Mutational analysis of a minibinder against a bacterial Fic family protein

Target, a bacterial Fic family protein: YYDGRGKPRIVDVKVGFTLCPSPTLVPILMEMFVELWNHELKKEDDAPYAQAYYLHNVFESIHPFIDGNGRTGRLLLNMFLMAKGVEPIVI

Starting binder: MKKFNPRRFIRRFLRFLREEGPSDREAREEAFEDFAEEVREEIDDPEELEELIRVMEVMFLGGPPPPQ

The two are predicted to dock like this:
């Protein structure tokens, strides 16, 4: 997910002790994430919360921004739930 | 060192999603292993490789993989 609100990082970041993917990989990983998002959205699966949790984990694993990944990830999770026609969650 | 160009791997991943789709865990594991093997040939930096593999593991398998 890229939007006009933030730019992908050009520096390395760590979440705890885990080094997040190299900044040179972030744009391609986000392209893959968008395709995965669209694929999951088109499924006629009865488990939208499990799908949203999965997509949220993928987004956070990529960690595309220097800051704001938590807020953006939560926003994307709720956008997915709303697109599936179910109630968003507050987290 | 030459930079990794993952565009062909994206096309392969997208084809996997569209054509076969992950119908079961075993198929996803095989697809992940095939992808990982190919990526290891293209990335020289062991830390960059490890981080990419970790993300792709989540993408293919949807969470921590069981020990195999």
């Amino acid at each position: 997910y890229y939007d006009g609100r933030g730019k992908p990082r050009i520096v390395d970041v760590k979440v705890g002790f885990t080094l997040c993917p190299s900044p040179t990989l972030v744009p391609i990983l986000m392209e893959m994430f968008v395709e995965l998002w669209n694929h999951e959205l088109k499924k006629e699966d009865d488990a939208p919360y499990a799908q949203a949790y999965y997509l949220h984990n993928v987004f956070e694993s990529i960690h595309p921004f220097i800051d704001g990944n938590g807020r953006t990830g939560r926003l994307l999770l709720n956008m997915f739930l709303m697109a599936k026609g179910v109630e968003p969650i507050v987290i | 060192m030459k930079k990794f160009n993952p565009r062909r791997f994206i096309r392969r991943f997208l084809r996997f999603l569209r054509e076969e789709g992950p119908s079961d865990r075993e198929a996803r594991e095989e697809a992940f292993e095939d992808f990982a093997e190919e990526v290891r040939e293209e990335i020289d930096d062991p830390e960059e490789l490890e981080e990419l593999i970790r993300v792709m593991e989540v993408m293919f398998l949807g969470g921590p993989p069981p020990p195999q």

All structures and binding effects described here were computed and would need to be confirmed by experiment.

The first variant combined R28W in binder helix 2 with V55R in helix 3. R28 had sat near the like-charged target K43, and V55 against target P21, L29 and S61. Predicted affinity fell sharply, and the starting binder remained the working design. No reliable binding pose emerged, possibly because a long, charged arginine did not fit the largely nonpolar site around V55.

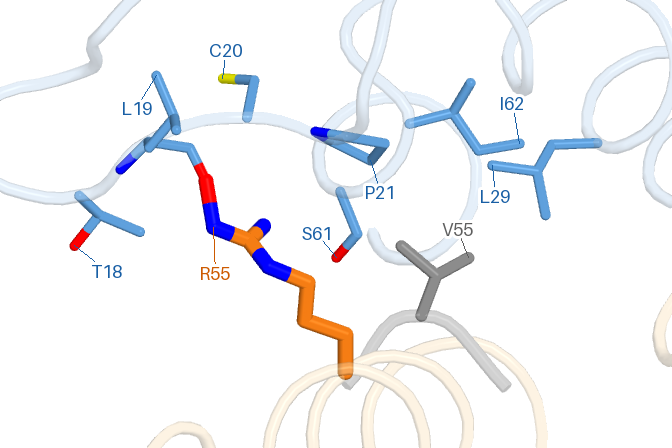
V55R with target P21, L29 and S61, with the old side chain in gray, the new one in orange and target residues in blue. These views use one predicted model apiece and draw its polar contacts as dashes; the text counts only contacts that most of the models share.

P6R in helix 1 was paired with E51Q in helix 3. P6 had contacted target I28, and E51 the target loop at L19, C20 and P21. The pair was predicted to improve binding and became the working design. R6 kept I28 and formed a salt bridge with target E31, while Q51 kept P21 and hydrogen-bonded to the target S22 backbone. Unlike glutamate, glutamine can donate hydrogen bonds, which may have suited this loop, although neither mutation was tested alone.

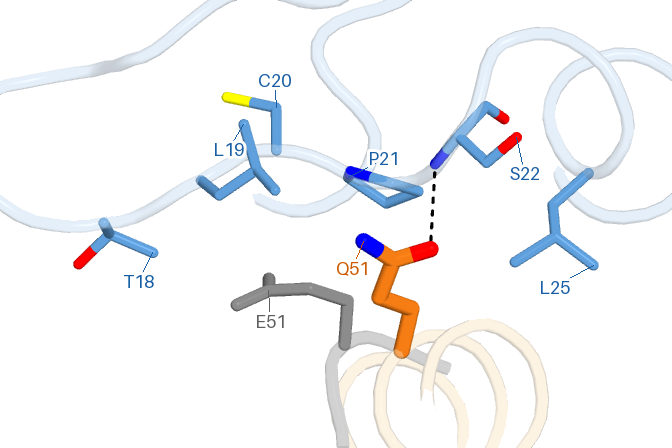
E51Q beside target L19, C20, P21 and S22.

R6F and E48K replaced that arginine and a helix 3 glutamate that touched target S22 and hydrogen-bonded to T24. Computed binding went down. K48 kept both contacts and added target L25, whereas F6 retained only I28. A nonpolar ring may have been a poor neighbor for the charged E31.

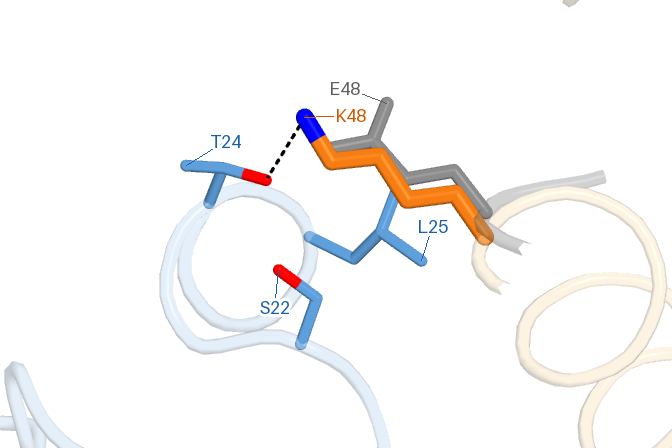
E48K with target S22, T24 and L25.

R6I again altered the residue spanning target I28 and E31, this time with P67N in the binder's tail, which had no stable target contact. These mutations were predicted to weaken binding. I6 touched only I28 and N67 stayed free, making position 6 the likelier cause.

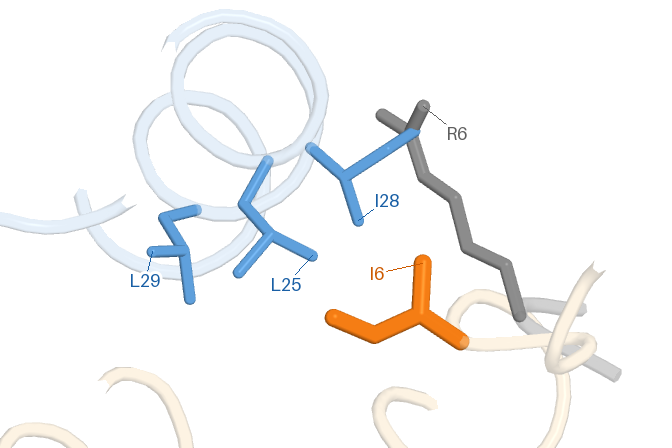
R6I near target L25, I28 and L29, with the old binder superposed on the new pose.

The next variant carried F13M and E47K. F13 in helix 1 had rested on target M32, while E47 in helix 3 only grazed L19. A large fall in predicted affinity followed. M13 still met M32 and K47 had no lasting contact, but the pose shifted, and binder F4, F9 and L17 lost target I28, M32 and E35, respectively. The rigid ring may have helped to seat helix 1.

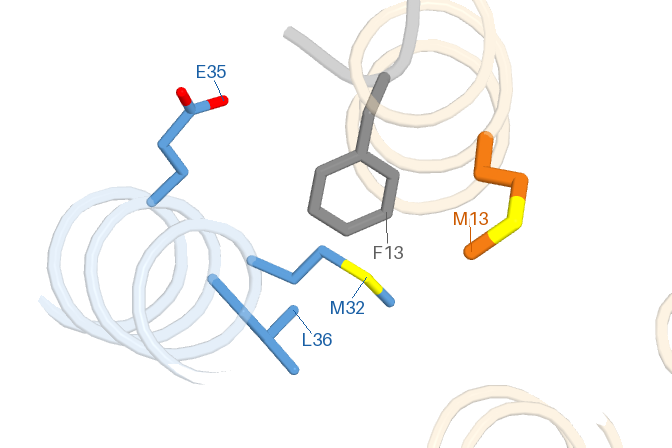
F13M with target M32, E35 and L36.

R6P restored the original proline at the I28 and E31 site, while G63V changed a loop glycine that brushed target Y54. The combination was predicted to impair binding. P6 kept only I28, V63 made no stable contact, and binder L52 lost target L25. Either the proline or a stiffer loop could have been responsible.

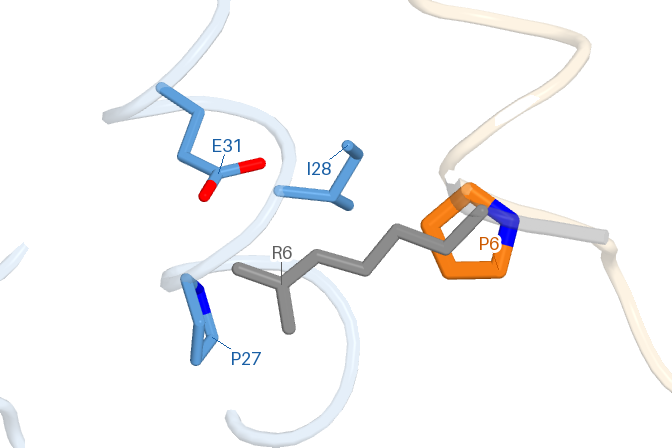
R6P with target P27, I28 and E31.

R6I was then combined with M59V in helix 3. Binder M59 had packed against target M32, L36 and V58, with a backbone hydrogen bond to Y54. Computed binding went down. V59 preserved these contacts, but the E31 salt bridge disappeared and helix 1 contacts rearranged. R6I had also accompanied an earlier decline, so there was no clear case against valine.

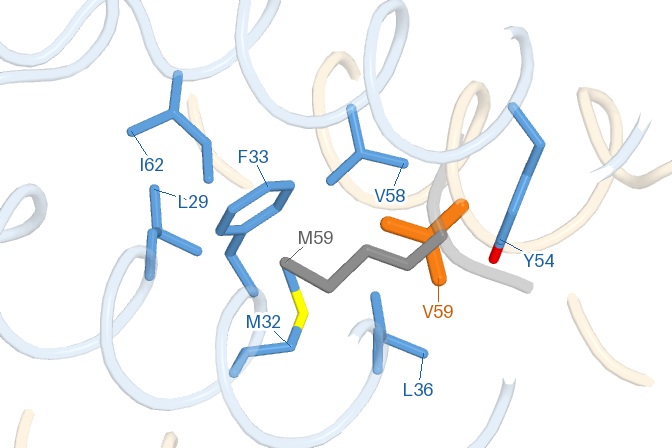
M59V with target M32, L36, Y54 and V58.

L17V and P64L changed a helix 1 leucine lying against target E35, L36 and H39, and a loop proline resting on Y54. Predicted affinity fell. V17 kept L36 and H39, including a backbone hydrogen bond to the latter, but lost E35, and L64 left Y54. Reduced packing at either site could have accounted for the result.

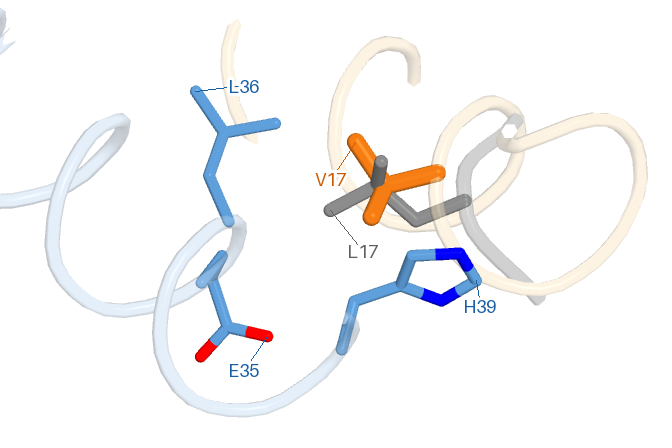
L17V with target E35, L36 and H39.

F9V in helix 1 was tested with V55L. F9 had covered target I28 and M32, and V55 had contacted L29 and S61. This variant was predicted to weaken binding greatly. V9 no longer reached M32. L55 added target P21 and I62, yet binder V58 lost target V58, suggesting that extra bulk displaced helix 3 while the smaller residue 9 left a gap.

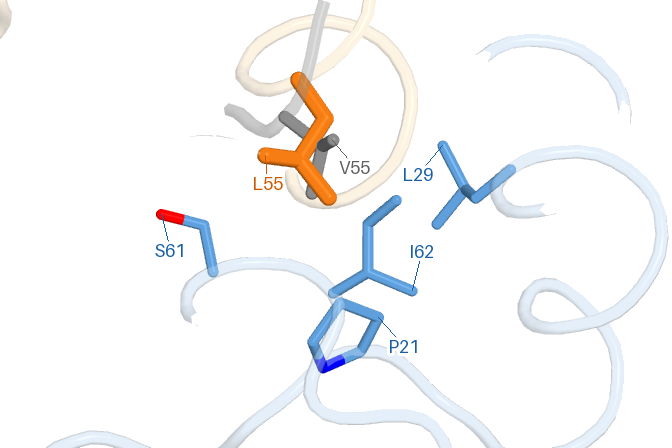
V55L with target P21, L29, S61 and I62.

F13Q and Q51Y replaced the ring on target M32 and the glutamine bonded to the S22 backbone. Computed binding dropped steeply, and no pose could be assigned with confidence. A polar amide on the nonpolar M32 and a bulky ring beside the target loop were both plausible causes.

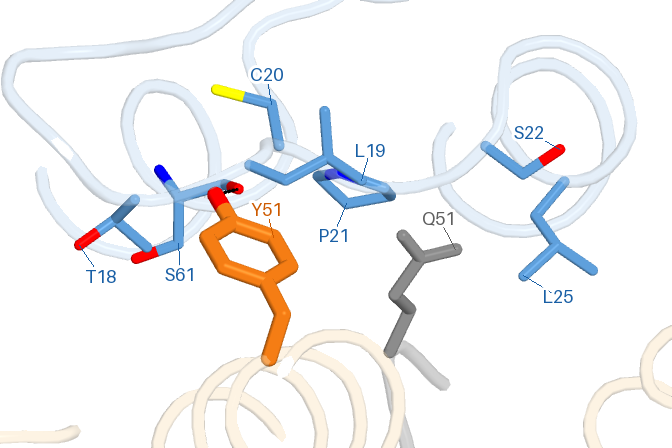
Q51Y with target C20, P21 and S22.

R6E reversed the charge facing target E31, and M59V again shortened the residue on target M32, L36 and V58. Predicted affinity was essentially unchanged, and the variant was not adopted. E6 kept I28 without a salt bridge, and V59 lost L36, which binder F13 picked up. The salt bridge was therefore apparently dispensable, and polarity at this position may have mattered more than charge.

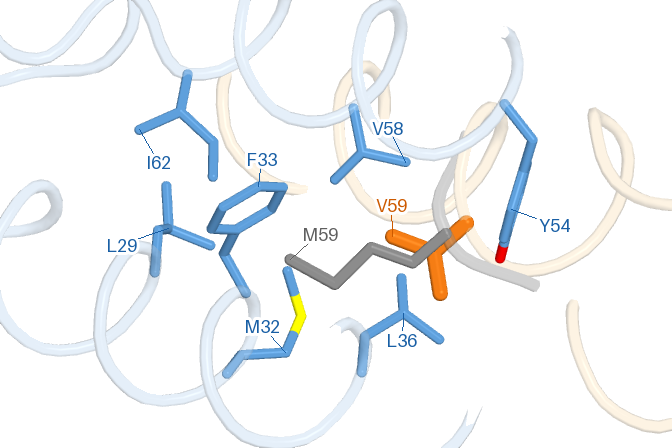
M59V with target M32, L36, Y54 and V58.

R6N, at the I28 and E31 site, was combined with Q51Y, at the P21 and S22 site. The mutations were predicted to impair binding severely. Again no credible pose was found. Both Q51Y variants behaved this way, which implicated the tyrosine without isolating it.

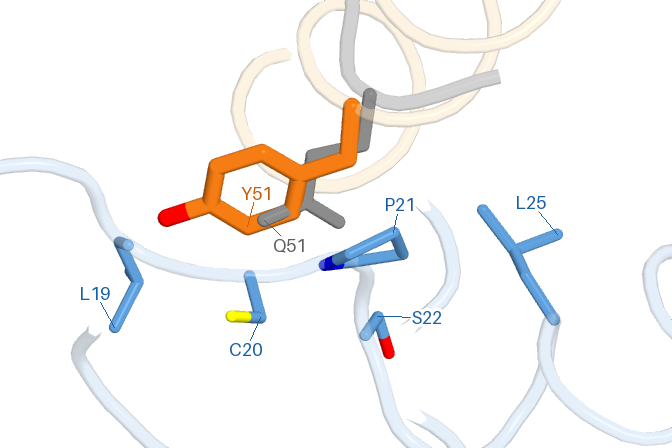
Q51Y with target L19, C20, P21 and S22.

L14A shortened a helix 1 residue touching target E35, and V58L lengthened a helix 3 residue touching target V58. Predicted affinity rose, and this variant became the working design. A14 still contacted E35, which binder F13 now also reached, and L58 extended to target N57. The alanine may have let helix 1 settle closer, or the leucine may have filled its site better.

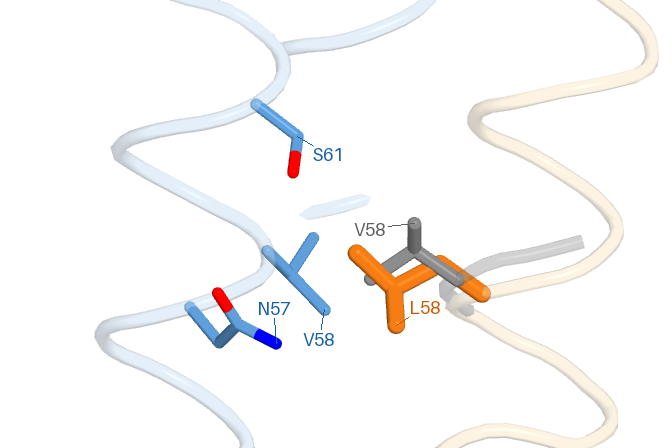
V58L with target N57, V58 and S61.

I10M and Q51K followed. I10 in helix 1 had contacted target I28, E31 and M32, while Q51 touched P21 and now hydrogen-bonded to the backbones of both C20 and S22. Computed binding went down. M10 lost I28, and K51 touched only L19, so the cost probably lay in poorer packing, lost hydrogen bonds or both.

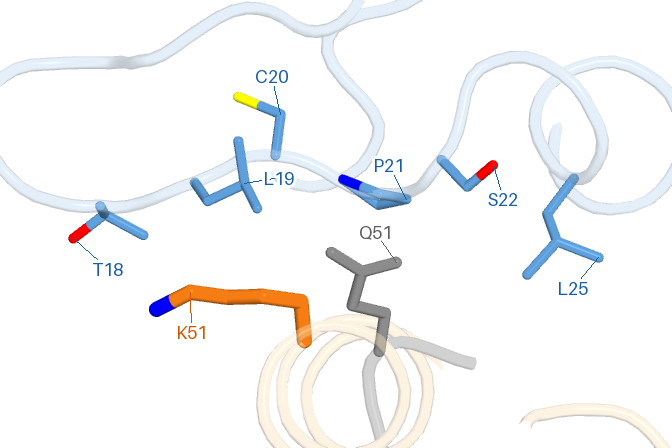
Q51K with target L19, C20, P21 and S22.

F13M was revisited with L58F. F13 had lain on target M32 and E35, and L58 on N57 and V58. Predicted affinity fell markedly. Both new residues kept those partners and M13 added L36, so the contacts offered little explanation. Every variant lacking F13 had fared very poorly, however, suggesting that the ring's shape mattered.

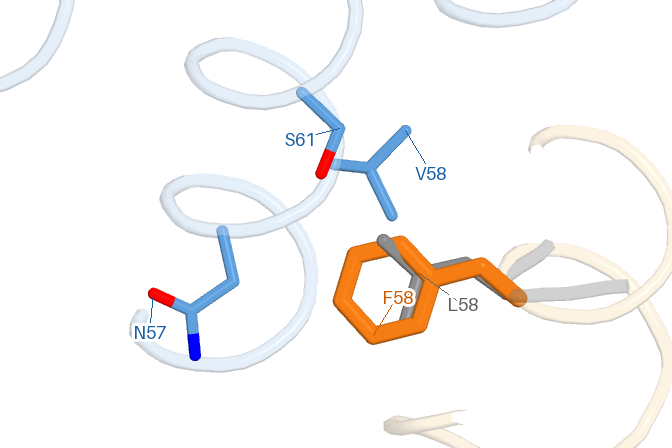
L58F with target N57, V58 and S61.

S23Q and G63M altered binder loops, where S23 had no stable target contact and G63 skimmed Y54. Computed binding stayed about level, and the working design was retained. Q23 remained free, while M63 packed against Y54, evidently without net benefit.

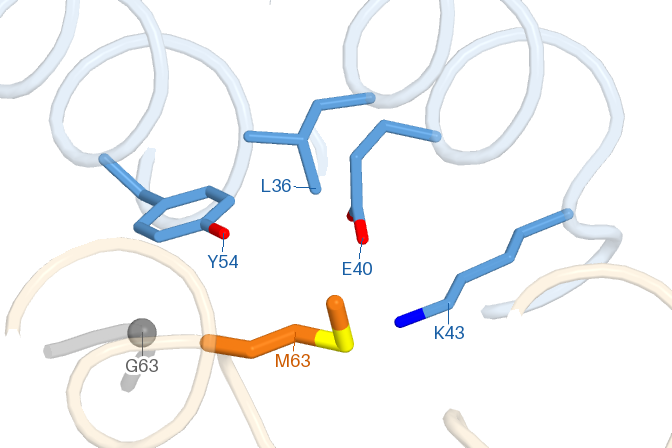
G63M with target L36, E40, K43 and Y54.

R28Q changed a residue that had no lasting target contact, and E48L replaced the glutamate now hydrogen-bonded to target S22 and T24. The pair was predicted to strengthen binding and was carried forward. L48 exchanged those bonds for packing on target L25, and binder Q51 lost its bond to C20. Covering the nonpolar L25 may have outweighed these losses, though Q28, still out of contact, could have contributed indirectly.

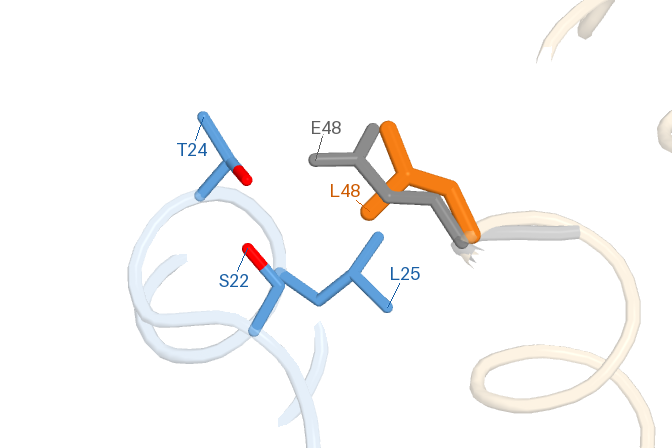
E48L with target S22, T24 and L25.

E20R changed a binder loop residue without stable target contacts, and M56I a helix 3 residue that only grazed target M32. Predicted affinity fell. R20 stayed free and I56 packed on M32, but binder L17 lost target E35. These contacts did not clearly explain the decline.

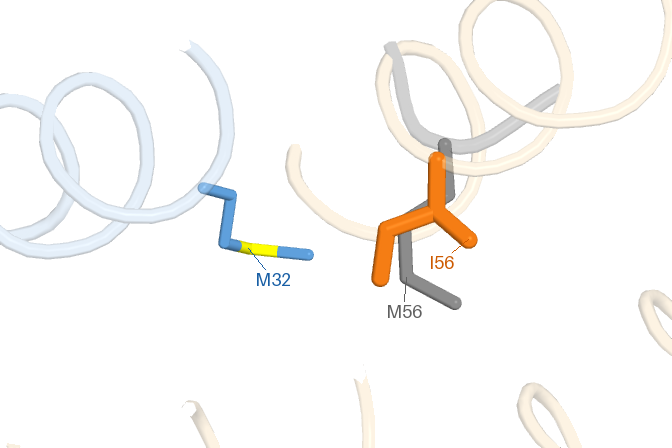
M56I with target M32.

The best design carried P6R, L14A, R28Q, E48L, E51Q and V58L. It had a confidently modelled interface and was predicted to bind far more strongly than the starting binder.

Final binder: MKKFNRRRFIRRFARFLREEGPSDREAQEEAFEDFAEEVREEIDDPELLEQLIRVMELMFLGGPPPPQ

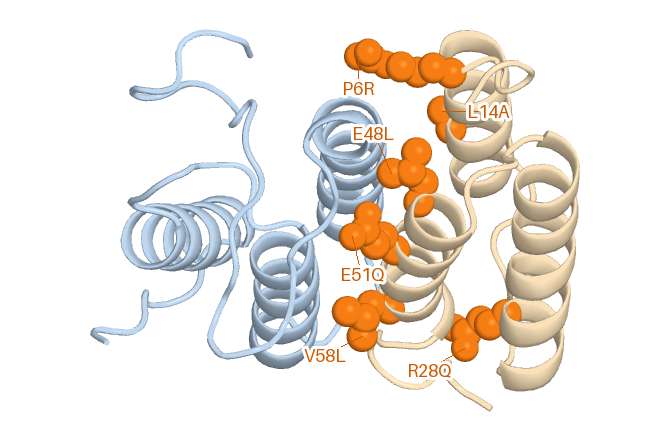
The final complex, with the target in pale blue, the binder in pale orange and side chains that differ from the start as orange spheres.

Overall, the predictions favored nonpolar coverage of the target helix from L25 to L36. In binder helix 1, this meant F9 and I10 on target I28 and M32, the F13 ring on M32, a small A14 at E35, and L17 reaching L36 and H39. In helix 3, it meant L48 and L52 on target L25, a compact V55 at L29 and S61, L58 on target V58, and M59, or possibly valine, on M32. Binder P64 added packing on target Y54. Polar side chains were favored at the edges, with R6 near target E31 and Q51 bonded to the S22 backbone.

The predictions disfavored replacing F13, enlarging V55, placing tyrosine or lysine at position 51, and returning to a nonpolar residue at position 6. Because mutations were always tested in pairs, these individual preferences remained inferences.